The target is the large ribosomal subunit protein uL29 from the archaeon Saccharolobus solfataricus, possibly one domain of it. It belongs to the ribosome's large subunit, near the exit of the tunnel through which new protein chains emerge.

Target sequence: MTVDPEELRKMETGDLLKKLDELKLELIKLRVQSRMGTLKNTASIRNTRKDIARILTVLSEKKKVKREKVENK

The binder is a nanobody, a single antibody domain that binds mainly through three loops, CDR1, CDR2 and CDR3. Both chains are numbered sequentially, so antibody numbering schemes do not apply.

Starting binder sequence: QVQLQESGGGLVQAGDSLRLSCAASGRDFSSFLMGWFRQAPGKEREFVAASARINVISDSVKGRFTISRNNAKNTVYLQMNSLKPEDTAVYYCVANQGAALGEYYDEDDEAYWGQGTQVTVSS

The two are predicted to dock like this:
């Protein structure tokens, strides 16, 4: 399932990191299935990688905003 | 490079406990997902447990197996209690670089696998 970017922006950093770990585990499982020839949805690996990239982008955005608030004081 | 070495497998009787260890070398694994898959004869390799920021246990072994890690030793452990003959399998350690804040994530990065350790549970 592809993750909604707006929902990601609402999540706390800690929850995003946990979600990231879950997606990385899912990617390992999918690759095992692909090597065994049992993976039915061939787009699932690409979609999971897209979700990982989205979370990393949101995490980077949150880091920049937090850093700017500290520096402006 | 990155190497994973499993240990602790063996032949035990139903109801016994075993503790598997997987030591990783080659770099700091504190941010890595580390875990275990298993493959019984004639079956597909299946997920057992993983440790990252959270621990995930397969429903088939939940309540009997637990996973833990010691980041200082780059080692993950699988504690297997109340073993059953259906737990007989080769247990493979797996590790994958976690995407940590401020680190590069390579979309082509694949998991690292150990050579496996045999666990045999007799009735």
């Amino acid at each position: 399932m592809t993750v909604d970017p707006e929902e990601l922006r609402k999540m706390e950093t800690g929850d995003l990191l946990k979600k990231l770990d879950e997606l990385k585990l899912e990617l390992i499982k999918l690759r095992v299935q692909s090597r065994m020839g049992t993976l039915k949805n061939t787009a699932s690996i690409r979609n999971t990688r897209k979700d990982i990239a989205r979370i990393l982008t949101v995490l980077s955005e949150k880091k920049k905003v937090k850093r700017e608030k500290v520096e402006n004081k | 490079q990155v190497q994973l070495q499993e240990s602790g497998g063996g032949l035990v009787q139903a109801g016994d406990s075993l503790r598997l260890s997987c030591a990783a070398s080659g770099r700091d694994f504190s941010s890595f997902l580390m875990g275990w898959f298993r493959q019984a004869p004639g079956k597909e390799r299946e997920f057992v447990a993983a440790s990252a920021r959270i621990n995930v246990i397969s429903d088939s072994v939940k309540g009997r197996f637990t996973i833990s890690r010691n980041n200082a030793k780059n080692t993950v452990y699988l504690q297997m209690n109340s073993l059953k003959p259906e737990d007989t399998a080769v247990y493979y350690c797996v590790a994958n670089q976690g995407a940590a804040l401020g680190e590069y994530y390579d979309e082509d990065d694949e998991a690292y696998w150990g050579q496996g350790t045999q666990v045999t549970v007799s009735s």

The site lies on two target helices, roughly Gly14 to Met36 and Arg49 to Thr57, plus Thr38 in a loop. Greasy residues (Leu17, Leu25, Ile28, Val32, Ile52, Leu56) sit among many basic ones (Lys18, Lys24, Lys29, Arg31, Arg35, Arg49), with an acidic spot at Asp21 and Glu22. In the starting model, binder Leu33 and Val56 pack on Leu25, binder Arg53 pairs with Asp21, and the acidic end of CDR3 faces the arginines.

All structures and binding changes here are computed by a prediction model; nothing is measured in the lab. Each candidate carries several mutations and is compared with the parent sequence, the best design so far. It becomes the new parent only if its predicted binding improves.

## Candidate 1: positions 56, 96 and 104

Now, when it comes to valine 56 to tyrosine, asparagine 96 to tyrosine and tyrosine 104 to serine, predicted binding to the target gets better. In CDR2, Val56 packs on Leu25, and Tyr56 adds Glu22. In CDR3, Asn96 hydrogen-bonds to Lys24 and packs on Ile28; Tyr96 gives up that bond but packs on both. Position 104 has no steady contact either way. The broader aromatic surfaces probably help, though the mutations are not tested apart. All three pass into the new parent sequence.

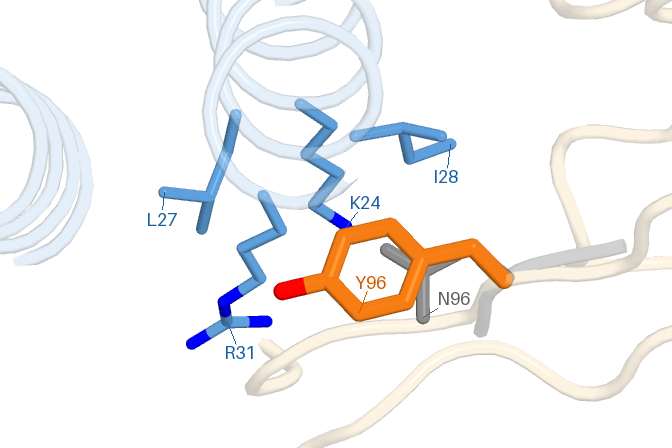
Close-up of asparagine 96 to tyrosine near target Lys24, Leu27, Ile28 and Arg31, with the old side chain gray, the new one orange and the target's residues blue. In every panel, a dashed line is a polar contact in that particular model; the discussion ignores those that don't recur across predictions.

## Candidate 2: positions 99, 101 and 111

Consider alanine 99 to phenylalanine, leucine 101 to valine and alanine 111 to glutamate, all in CDR3, which together tend to worsen predicted binding. Phe99 gains packing on Ile52 and Leu56 and a backbone hydrogen bond to Lys24. Val101 keeps Leu59 but trades Ser60 for Leu17. Glu111 forms salt bridges with Arg31 and Arg35, while neighboring Glu110 loses its own with Arg35. The new acid may largely replace an existing charge contact rather than add to it.

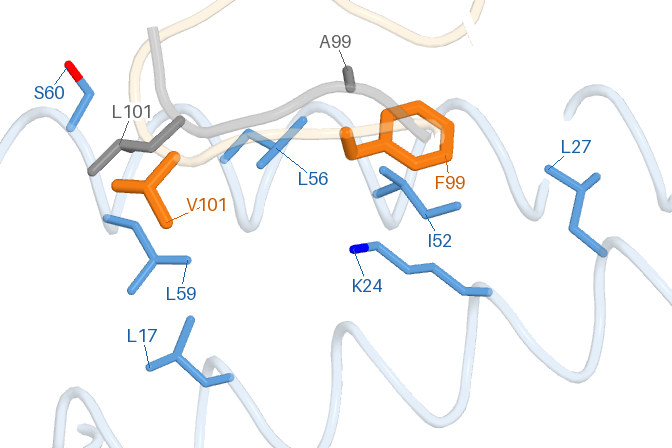
Close-up of leucine 101 to valine and alanine 99 to phenylalanine, with target Leu17, Lys24, Leu27, Ile52, Leu56, Leu59 and Ser60.

## Candidate 3: positions 100, 105 and 111

With alanine 100 to serine, tyrosine 105 to aspartate and alanine 111 to glutamate in place, predicted binding falls. Ser100 touches Leu56 as lightly as Ala100 does, and Asp105 makes no more of Arg49 than Tyr105. Glu111 again pairs with Arg31 and Arg35, and again Glu110 lets go of Arg35. Leu101 also loses its packing on Leu59, a greasy contact that the extra charge may not repay.

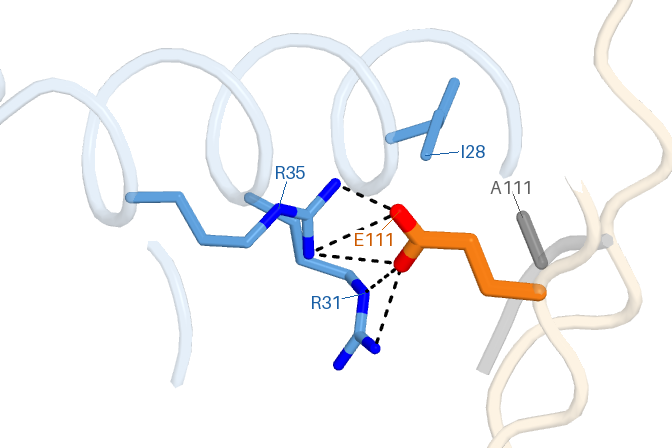
Close-up of alanine 111 to glutamate, with target Ile28, Arg31 and Arg35.

## Candidate 4: positions 96, 107 and 110

Tyrosine 96 to valine, glutamate 107 to proline and glutamate 110 to glycine together appear to impair predicted binding to the target. Val96 still packs on Ile28 but no longer on Lys24. Pro107 gains packing on Arg49 and a backbone hydrogen bond to Arg31. Gly110 has no side chain to continue the salt bridge with Arg35. The smaller residue at 96 and the missing charge at 110 are both plausible causes, and the model cannot separate them here.

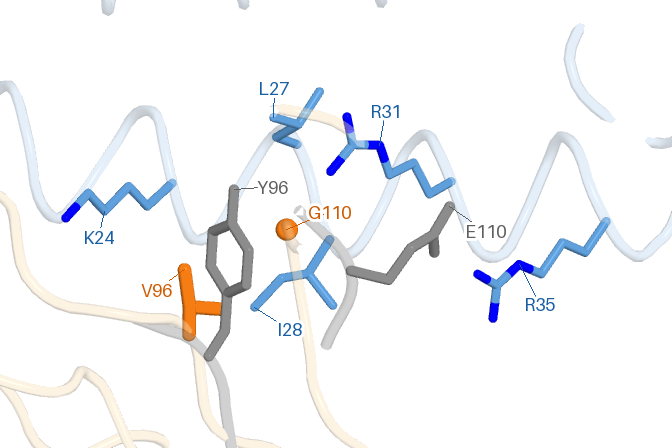
Close-up of tyrosine 96 to valine and glutamate 110 to glycine, with target Lys24, Leu27, Ile28, Arg31 and Arg35.

## Candidate 5: positions 53, 101 and 110

The predicted outcome of arginine 53 to serine, leucine 101 to valine and glutamate 110 to threonine for engagement of the target is a large loss. In CDR2, Arg53 packs on Leu17 and Asp21 and forms a salt bridge with Asp21. Ser53 keeps hydrogen bonds to Asp21 but loses the packing and the charge pair. Val101 drops Ser60, and Thr110 drops the salt bridge with Arg35. Serine is probably too small to cover Leu17.

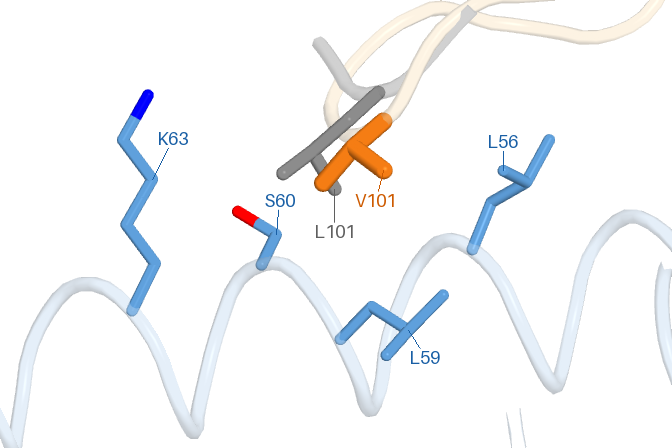
Close-up of leucine 101 to valine, with target Leu56, Leu59, Ser60 and Lys63.

## Candidate 6: positions 94, 96 and 105

Now, when it comes to valine 94 to leucine, tyrosine 96 to methionine and tyrosine 105 to glutamine, predicted binding gets much worse. Leu94 packs more firmly on Ile28, but Met96 loses Lys24, and Gln105 touches Arg49 only lightly, as Tyr105 does. The whole binder shifts: Phe37 comes off Lys29, Arg45 off Val32 and Leu101 off Leu59. Losing the aromatic ring at 96 may contribute to this.

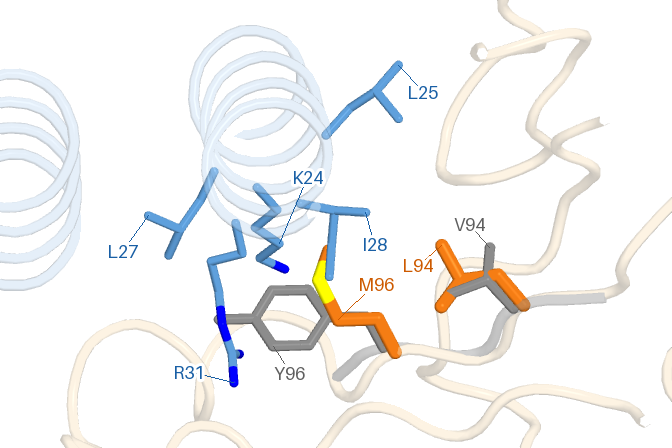
Close-up of tyrosine 96 to methionine and valine 94 to leucine, with target Lys24, Leu25, Leu27, Ile28 and Arg31.

## Candidate 7: positions 52, 94 and 101

Consider alanine 52 to tyrosine, valine 94 to threonine and leucine 101 to isoleucine, which together tend to worsen predicted binding by a wide margin. Tyr52 packs on Asp21, just as Ala52 does. Thr94 loses a light touch on Ile28, and Ile101 keeps Leu59 and Ser60. Nearby, Arg53 loses its backbone hydrogen bond to Asp21, and Glu44 its packing on Thr38. Tyrosine is far bulkier than alanine, so crowding in CDR2 is a possible cause.

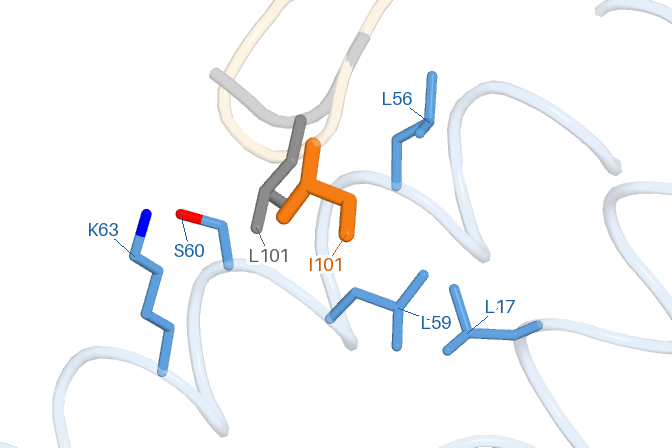
Close-up of leucine 101 to isoleucine, with target Leu17, Leu56, Leu59, Ser60 and Lys63.

## Candidate 8: positions 33, 96 and 105

With leucine 33 to tryptophan, tyrosine 96 to glutamine and tyrosine 105 to phenylalanine in place, predicted binding falls sharply. In CDR1, Trp33 reaches Lys24 and Ile28 as well as Leu25, and Phe105 packs on Arg49 and Ile52. Yet Gln96 loses Lys24, Ala52 loses Asp21, Tyr56 loses Leu25 and Glu110 loses Arg35. The large tryptophan may be displacing its neighbors.

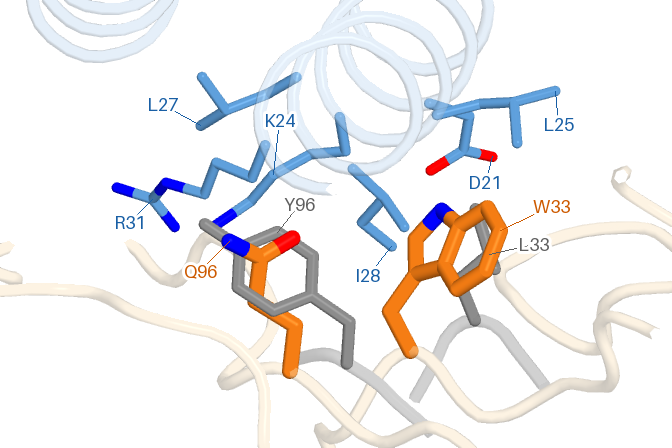
Close-up of leucine 33 to tryptophan and tyrosine 96 to glutamine, with target Asp21, Lys24, Leu25, Leu27, Ile28 and Arg31.

## Candidate 9: positions 53, 56 and 105

Arginine 53 to isoleucine, tyrosine 56 to tryptophan and tyrosine 105 to alanine together appear to have almost no effect on predicted binding to the target. Ile53 gives up the salt bridge with Asp21 but keeps its backbone hydrogen bond there and its packing on Leu17. Trp56 holds Glu22 and Leu25 and adds Asp21. Ala105 loses only a light touch on Arg49, and Glu110 loses Arg35. Added greasy contact may offset the lost charge pairs. The parent sequence stays as it is.

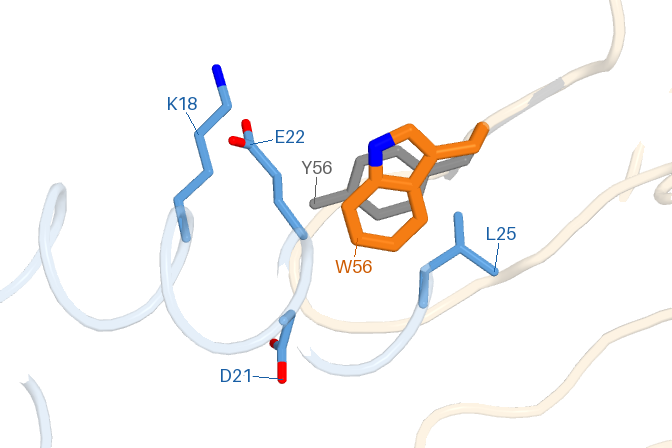
Close-up of tyrosine 56 to tryptophan, with target Lys18, Asp21, Glu22 and Leu25.

## Candidate 10: positions 56, 96 and 101

The predicted outcome of tyrosine 56 to valine, tyrosine 96 to phenylalanine and leucine 101 to methionine for engagement of the target is a large loss. Val56 gives up Glu22, whereas Phe96 keeps Lys24 and Ile28 and adds Leu27. Met101 swaps Leu59 and Ser60 for Leu56. Elsewhere, the Arg53–Asp21 and Glu110–Arg35 salt bridges both disappear. The smaller side chain at 56 may weaken CDR2's hold, but the loss cannot be pinned on one mutation.

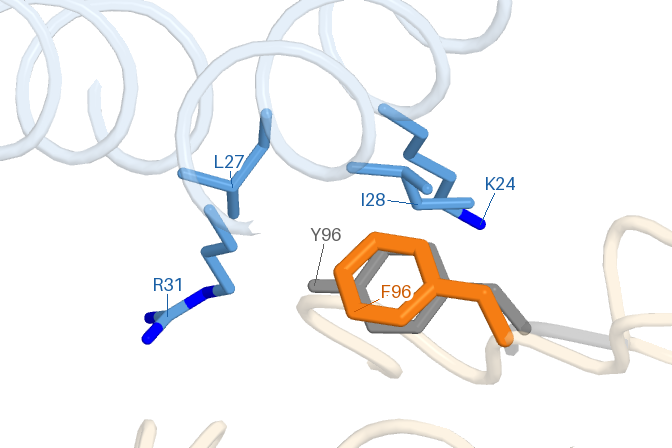
Close-up of tyrosine 96 to phenylalanine, with target Lys24, Leu27, Ile28 and Arg31.

## Candidate 11: positions 56, 101 and 105

Now, when it comes to tyrosine 56 to isoleucine, leucine 101 to tryptophan and tyrosine 105 to glutamate, predicted binding gets worse. Ile56 still packs on Glu22 and Leu25. Trp101 moves from Leu59 and Ser60 to Leu56, and Glu105 forms no salt bridge with nearby Arg49. Arg53 loses its salt bridge with Asp21, but candidate 9 loses the same one at no predicted cost, so the contacts do not settle the cause.

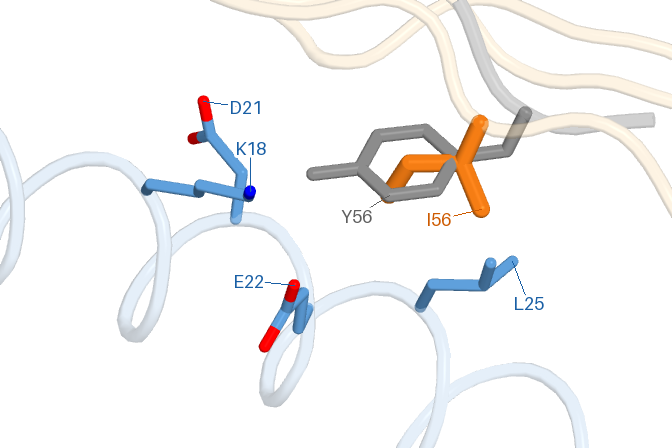
Close-up of tyrosine 56 to isoleucine, with target Lys18, Asp21, Glu22 and Leu25.

## Candidate 12: positions 98, 100 and 101

Consider glycine 98 to aspartate, alanine 100 to proline and leucine 101 to tyrosine, which together tend to worsen predicted binding. Asp98 gains a salt bridge with Lys24, a sensible match of charges. Pro100 loses the light touch on Leu56, however, and Tyr101 loses the target altogether, where Leu101 packs on Leu59 and Ser60. Glu110 also releases Arg35. One new charge pair probably does not pay for these losses.

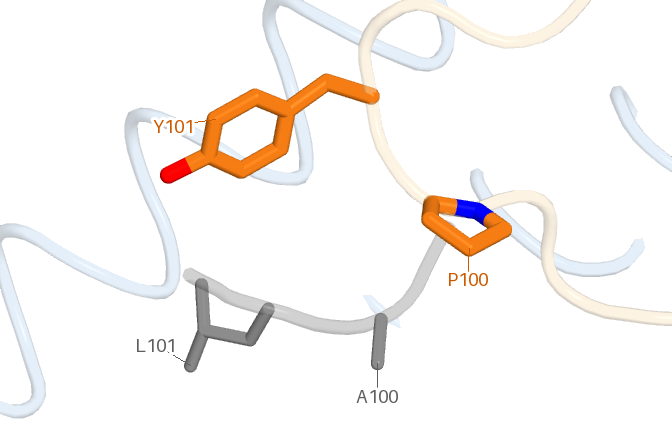
Close-up of leucine 101 to tyrosine and alanine 100 to proline, with the old binder laid onto the new pose and no target residue close enough to be drawn.

## Candidate 13: positions 33, 50 and 99

With leucine 33 to tryptophan, alanine 50 to valine and alanine 99 to valine in place, predicted binding falls sharply. Trp33 spreads over Asp21, Lys24, Leu25 and Ile28, and Val99 gains a backbone hydrogen bond to Lys24. But Val50 has only a slight hold on Leu25, Ala52 leaves Asp21, and Arg53 loses its backbone hydrogen bond there. As in candidate 8, tryptophan's bulk may push CDR2 aside.

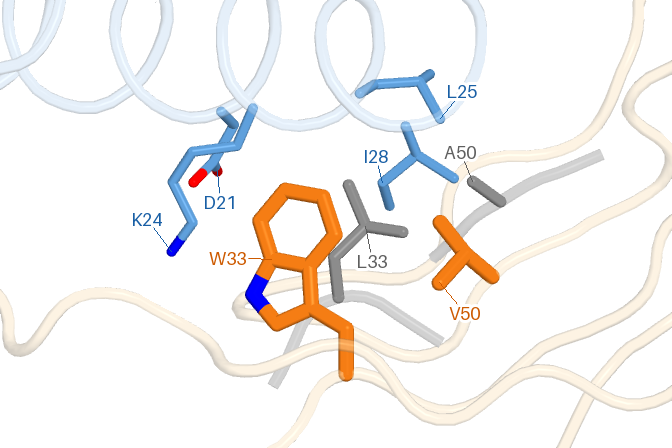
Close-up of leucine 33 to tryptophan and alanine 50 to valine, with target Asp21, Lys24, Leu25 and Ile28.

## Candidate 14: positions 56, 97 and 98

Tyrosine 56 to phenylalanine, glutamine 97 to leucine and glycine 98 to leucine together appear to impair predicted binding to the target. Phe56 keeps Glu22 and Leu25 and adds Asp21. Leu97 loses the backbone hydrogen bond to Lys24, though Leu98 makes one and packs on Lys24 and Asp21. Glu110 loses Arg35. Greasy leucines beside charged residues may be a poor match.

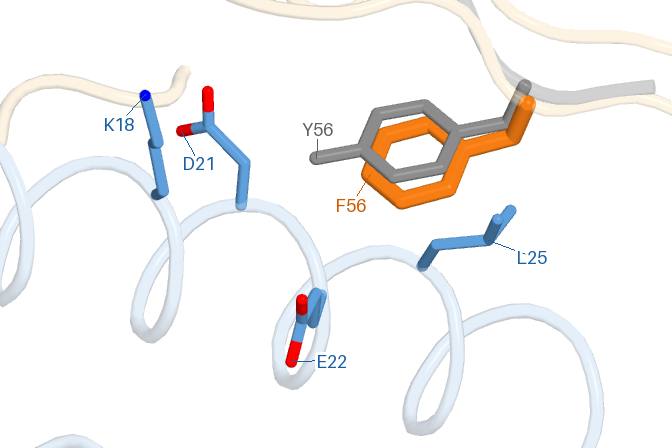
Close-up of tyrosine 56 to phenylalanine, with target Lys18, Asp21, Glu22 and Leu25.

## Candidate 15: positions 98, 100 and 105

The predicted outcome of glycine 98 to asparagine, alanine 100 to isoleucine and tyrosine 105 to phenylalanine for engagement of the target is a large loss. On paper every position gains: Asn98 hydrogen-bonds to Asp21, Ile100 packs on Leu17, and Phe105 makes a backbone hydrogen bond to Arg49. The contacts do not explain the drop.

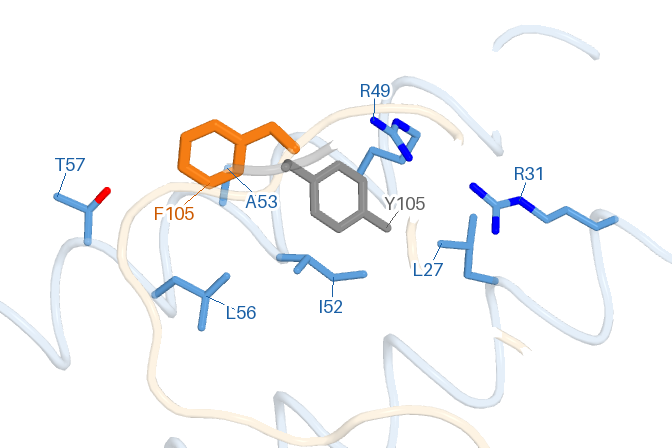
Close-up of tyrosine 105 to phenylalanine, with target Leu27, Arg31, Arg49, Ile52, Ala53, Leu56 and Thr57.

## Candidate 16: positions 33, 96 and 110

Now, when it comes to leucine 33 to arginine, tyrosine 96 to asparagine and glutamate 110 to tyrosine, predicted binding gets much worse. The model cannot place this binder reliably, so there are no new contacts to interpret. In the parent, these positions cover Leu25, pack on Lys24 and Ile28, and pair with Arg35. Arginine at 33 brings positive charge to a greasy, partly basic area, which may count against it.

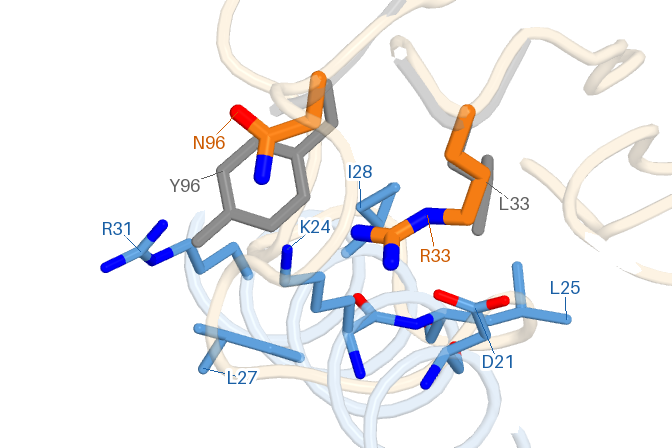
Close-up of tyrosine 96 to asparagine and leucine 33 to arginine, laid onto the earlier design's pose, with target Asp21, Lys24, Leu25, Leu27, Ile28 and Arg31.

## Candidate 17: positions 56, 100 and 105

Consider tyrosine 56 to glycine, alanine 100 to glutamate and tyrosine 105 to tryptophan, which together tend to worsen predicted binding severely. Again no trustworthy placement emerges. Glycine 56 has no side chain to replace tyrosine's packing on Glu22 and Leu25, a likely contributor. The effects of Glu100, set near greasy Leu56, and of Trp105 remain unresolved.

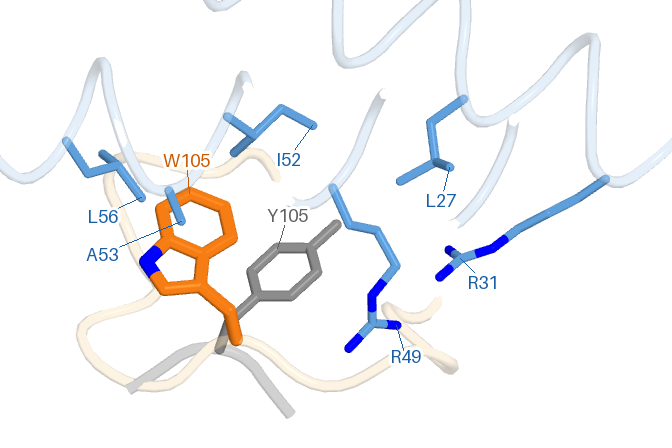
Close-up of tyrosine 105 to tryptophan, laid onto the earlier design's pose, with target Leu27, Arg31, Arg49, Ile52, Ala53 and Leu56.

## Candidate 18: positions 53, 110 and 111

With arginine 53 to tyrosine, glutamate 110 to threonine and alanine 111 to glutamate in place, predicted binding rises. Tyr53 gives up the salt bridge with Asp21 but keeps the backbone hydrogen bond, and packs on Gly14, Leu17 and Lys18. Thr110 releases Arg35, while Glu111 pairs with both Arg31 and Arg35. Ser31 and Ile54 gain backbone hydrogen bonds to Lys24 and Asp21. The aromatic surface at 53 probably helps, but the three mutations are untested apart. All three join the parent sequence.

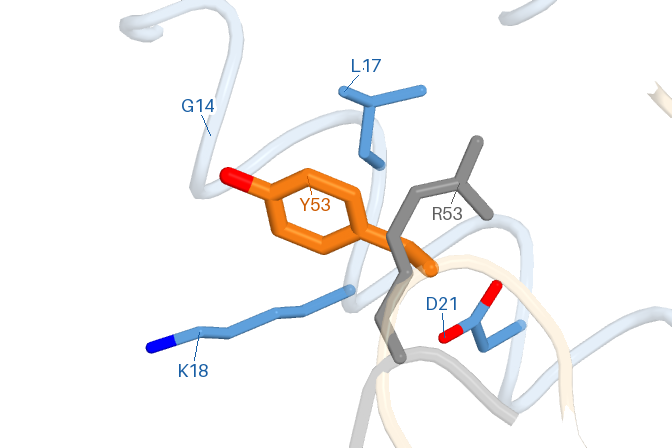
Close-up of arginine 53 to tyrosine, with target Gly14, Leu17, Lys18 and Asp21.

## Candidate 19: positions 33, 53 and 96

Leucine 33 to phenylalanine, tyrosine 53 to histidine and tyrosine 96 to arginine together appear to impair predicted binding to the target severely. Phe33 trades Lys24 for Ile28. His53 keeps Leu17 and the backbone hydrogen bond to Asp21 but loses Gly14 and Lys18. Arg96 sits close to Arg31, and the binder shifts. Repulsion between these like charges is a plausible cause.

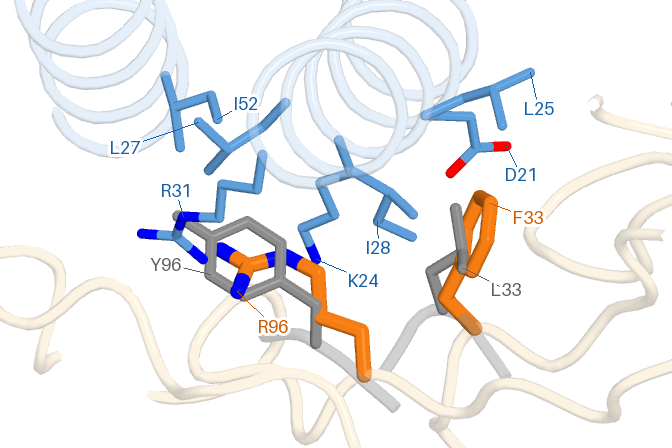
Close-up of tyrosine 96 to arginine and leucine 33 to phenylalanine, with target Asp21, Lys24, Leu25, Leu27, Ile28, Arg31 and Ile52.

## The best design

Candidate 18 is the best overall, with predicted binding far better than the starting design's. It carries Tyr53, Tyr56, Tyr96, Ser104, Thr110 and Glu111.

Final binder sequence: QVQLQESGGGLVQAGDSLRLSCAASGRDFSSFLMGWFRQAPGKEREFVAASAYINYISDSVKGRFTISRNNAKNTVYLQMNSLKPEDTAVYYCVAYQGAALGESYDEDDTEYWGQGTQVTVSS

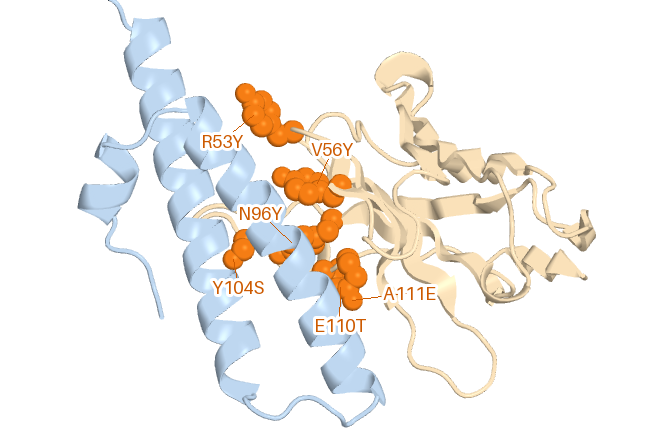
The whole final complex, with the target pale blue, the binder pale orange and the side chains that differ from the start shown as orange spheres.

## What this target wants from a binder

The predictions favor aromatic side chains at three binder positions. Tyr53 covers Gly14, Leu17 and Lys18; isoleucine is tolerated there in a level candidate, while serine and histidine appear only in losing ones. Position 56, beside Asp21, Glu22 and Leu25, favors tyrosine, with tryptophan also holding level; valine, isoleucine, phenylalanine and glycine all occur in losing sets. Tyr96 lies over Lys24, Leu27 and Ile28, and none of its seven replacements appears in a successful candidate. Even phenylalanine fails there, but alongside other changes, so the value of the hydroxyl is unproven.

Leu33 and Leu101 are best left as medium-sized greasy residues: every replacement tried sits in a losing candidate. Near Arg31 and Arg35 the binder needs an acid. Glu111 fills that role in the best design, yet it also appears in two losing sets, so its benefit seems to depend on its partners.

The things to avoid are added positive charge near Lys24 and Arg31, and bulk at 33 or 52 that may disturb CDR2. New contacts alone are a poor guide, as candidate 15 shows. Because mutations always come in threes, these remain predicted tendencies, not proven rules.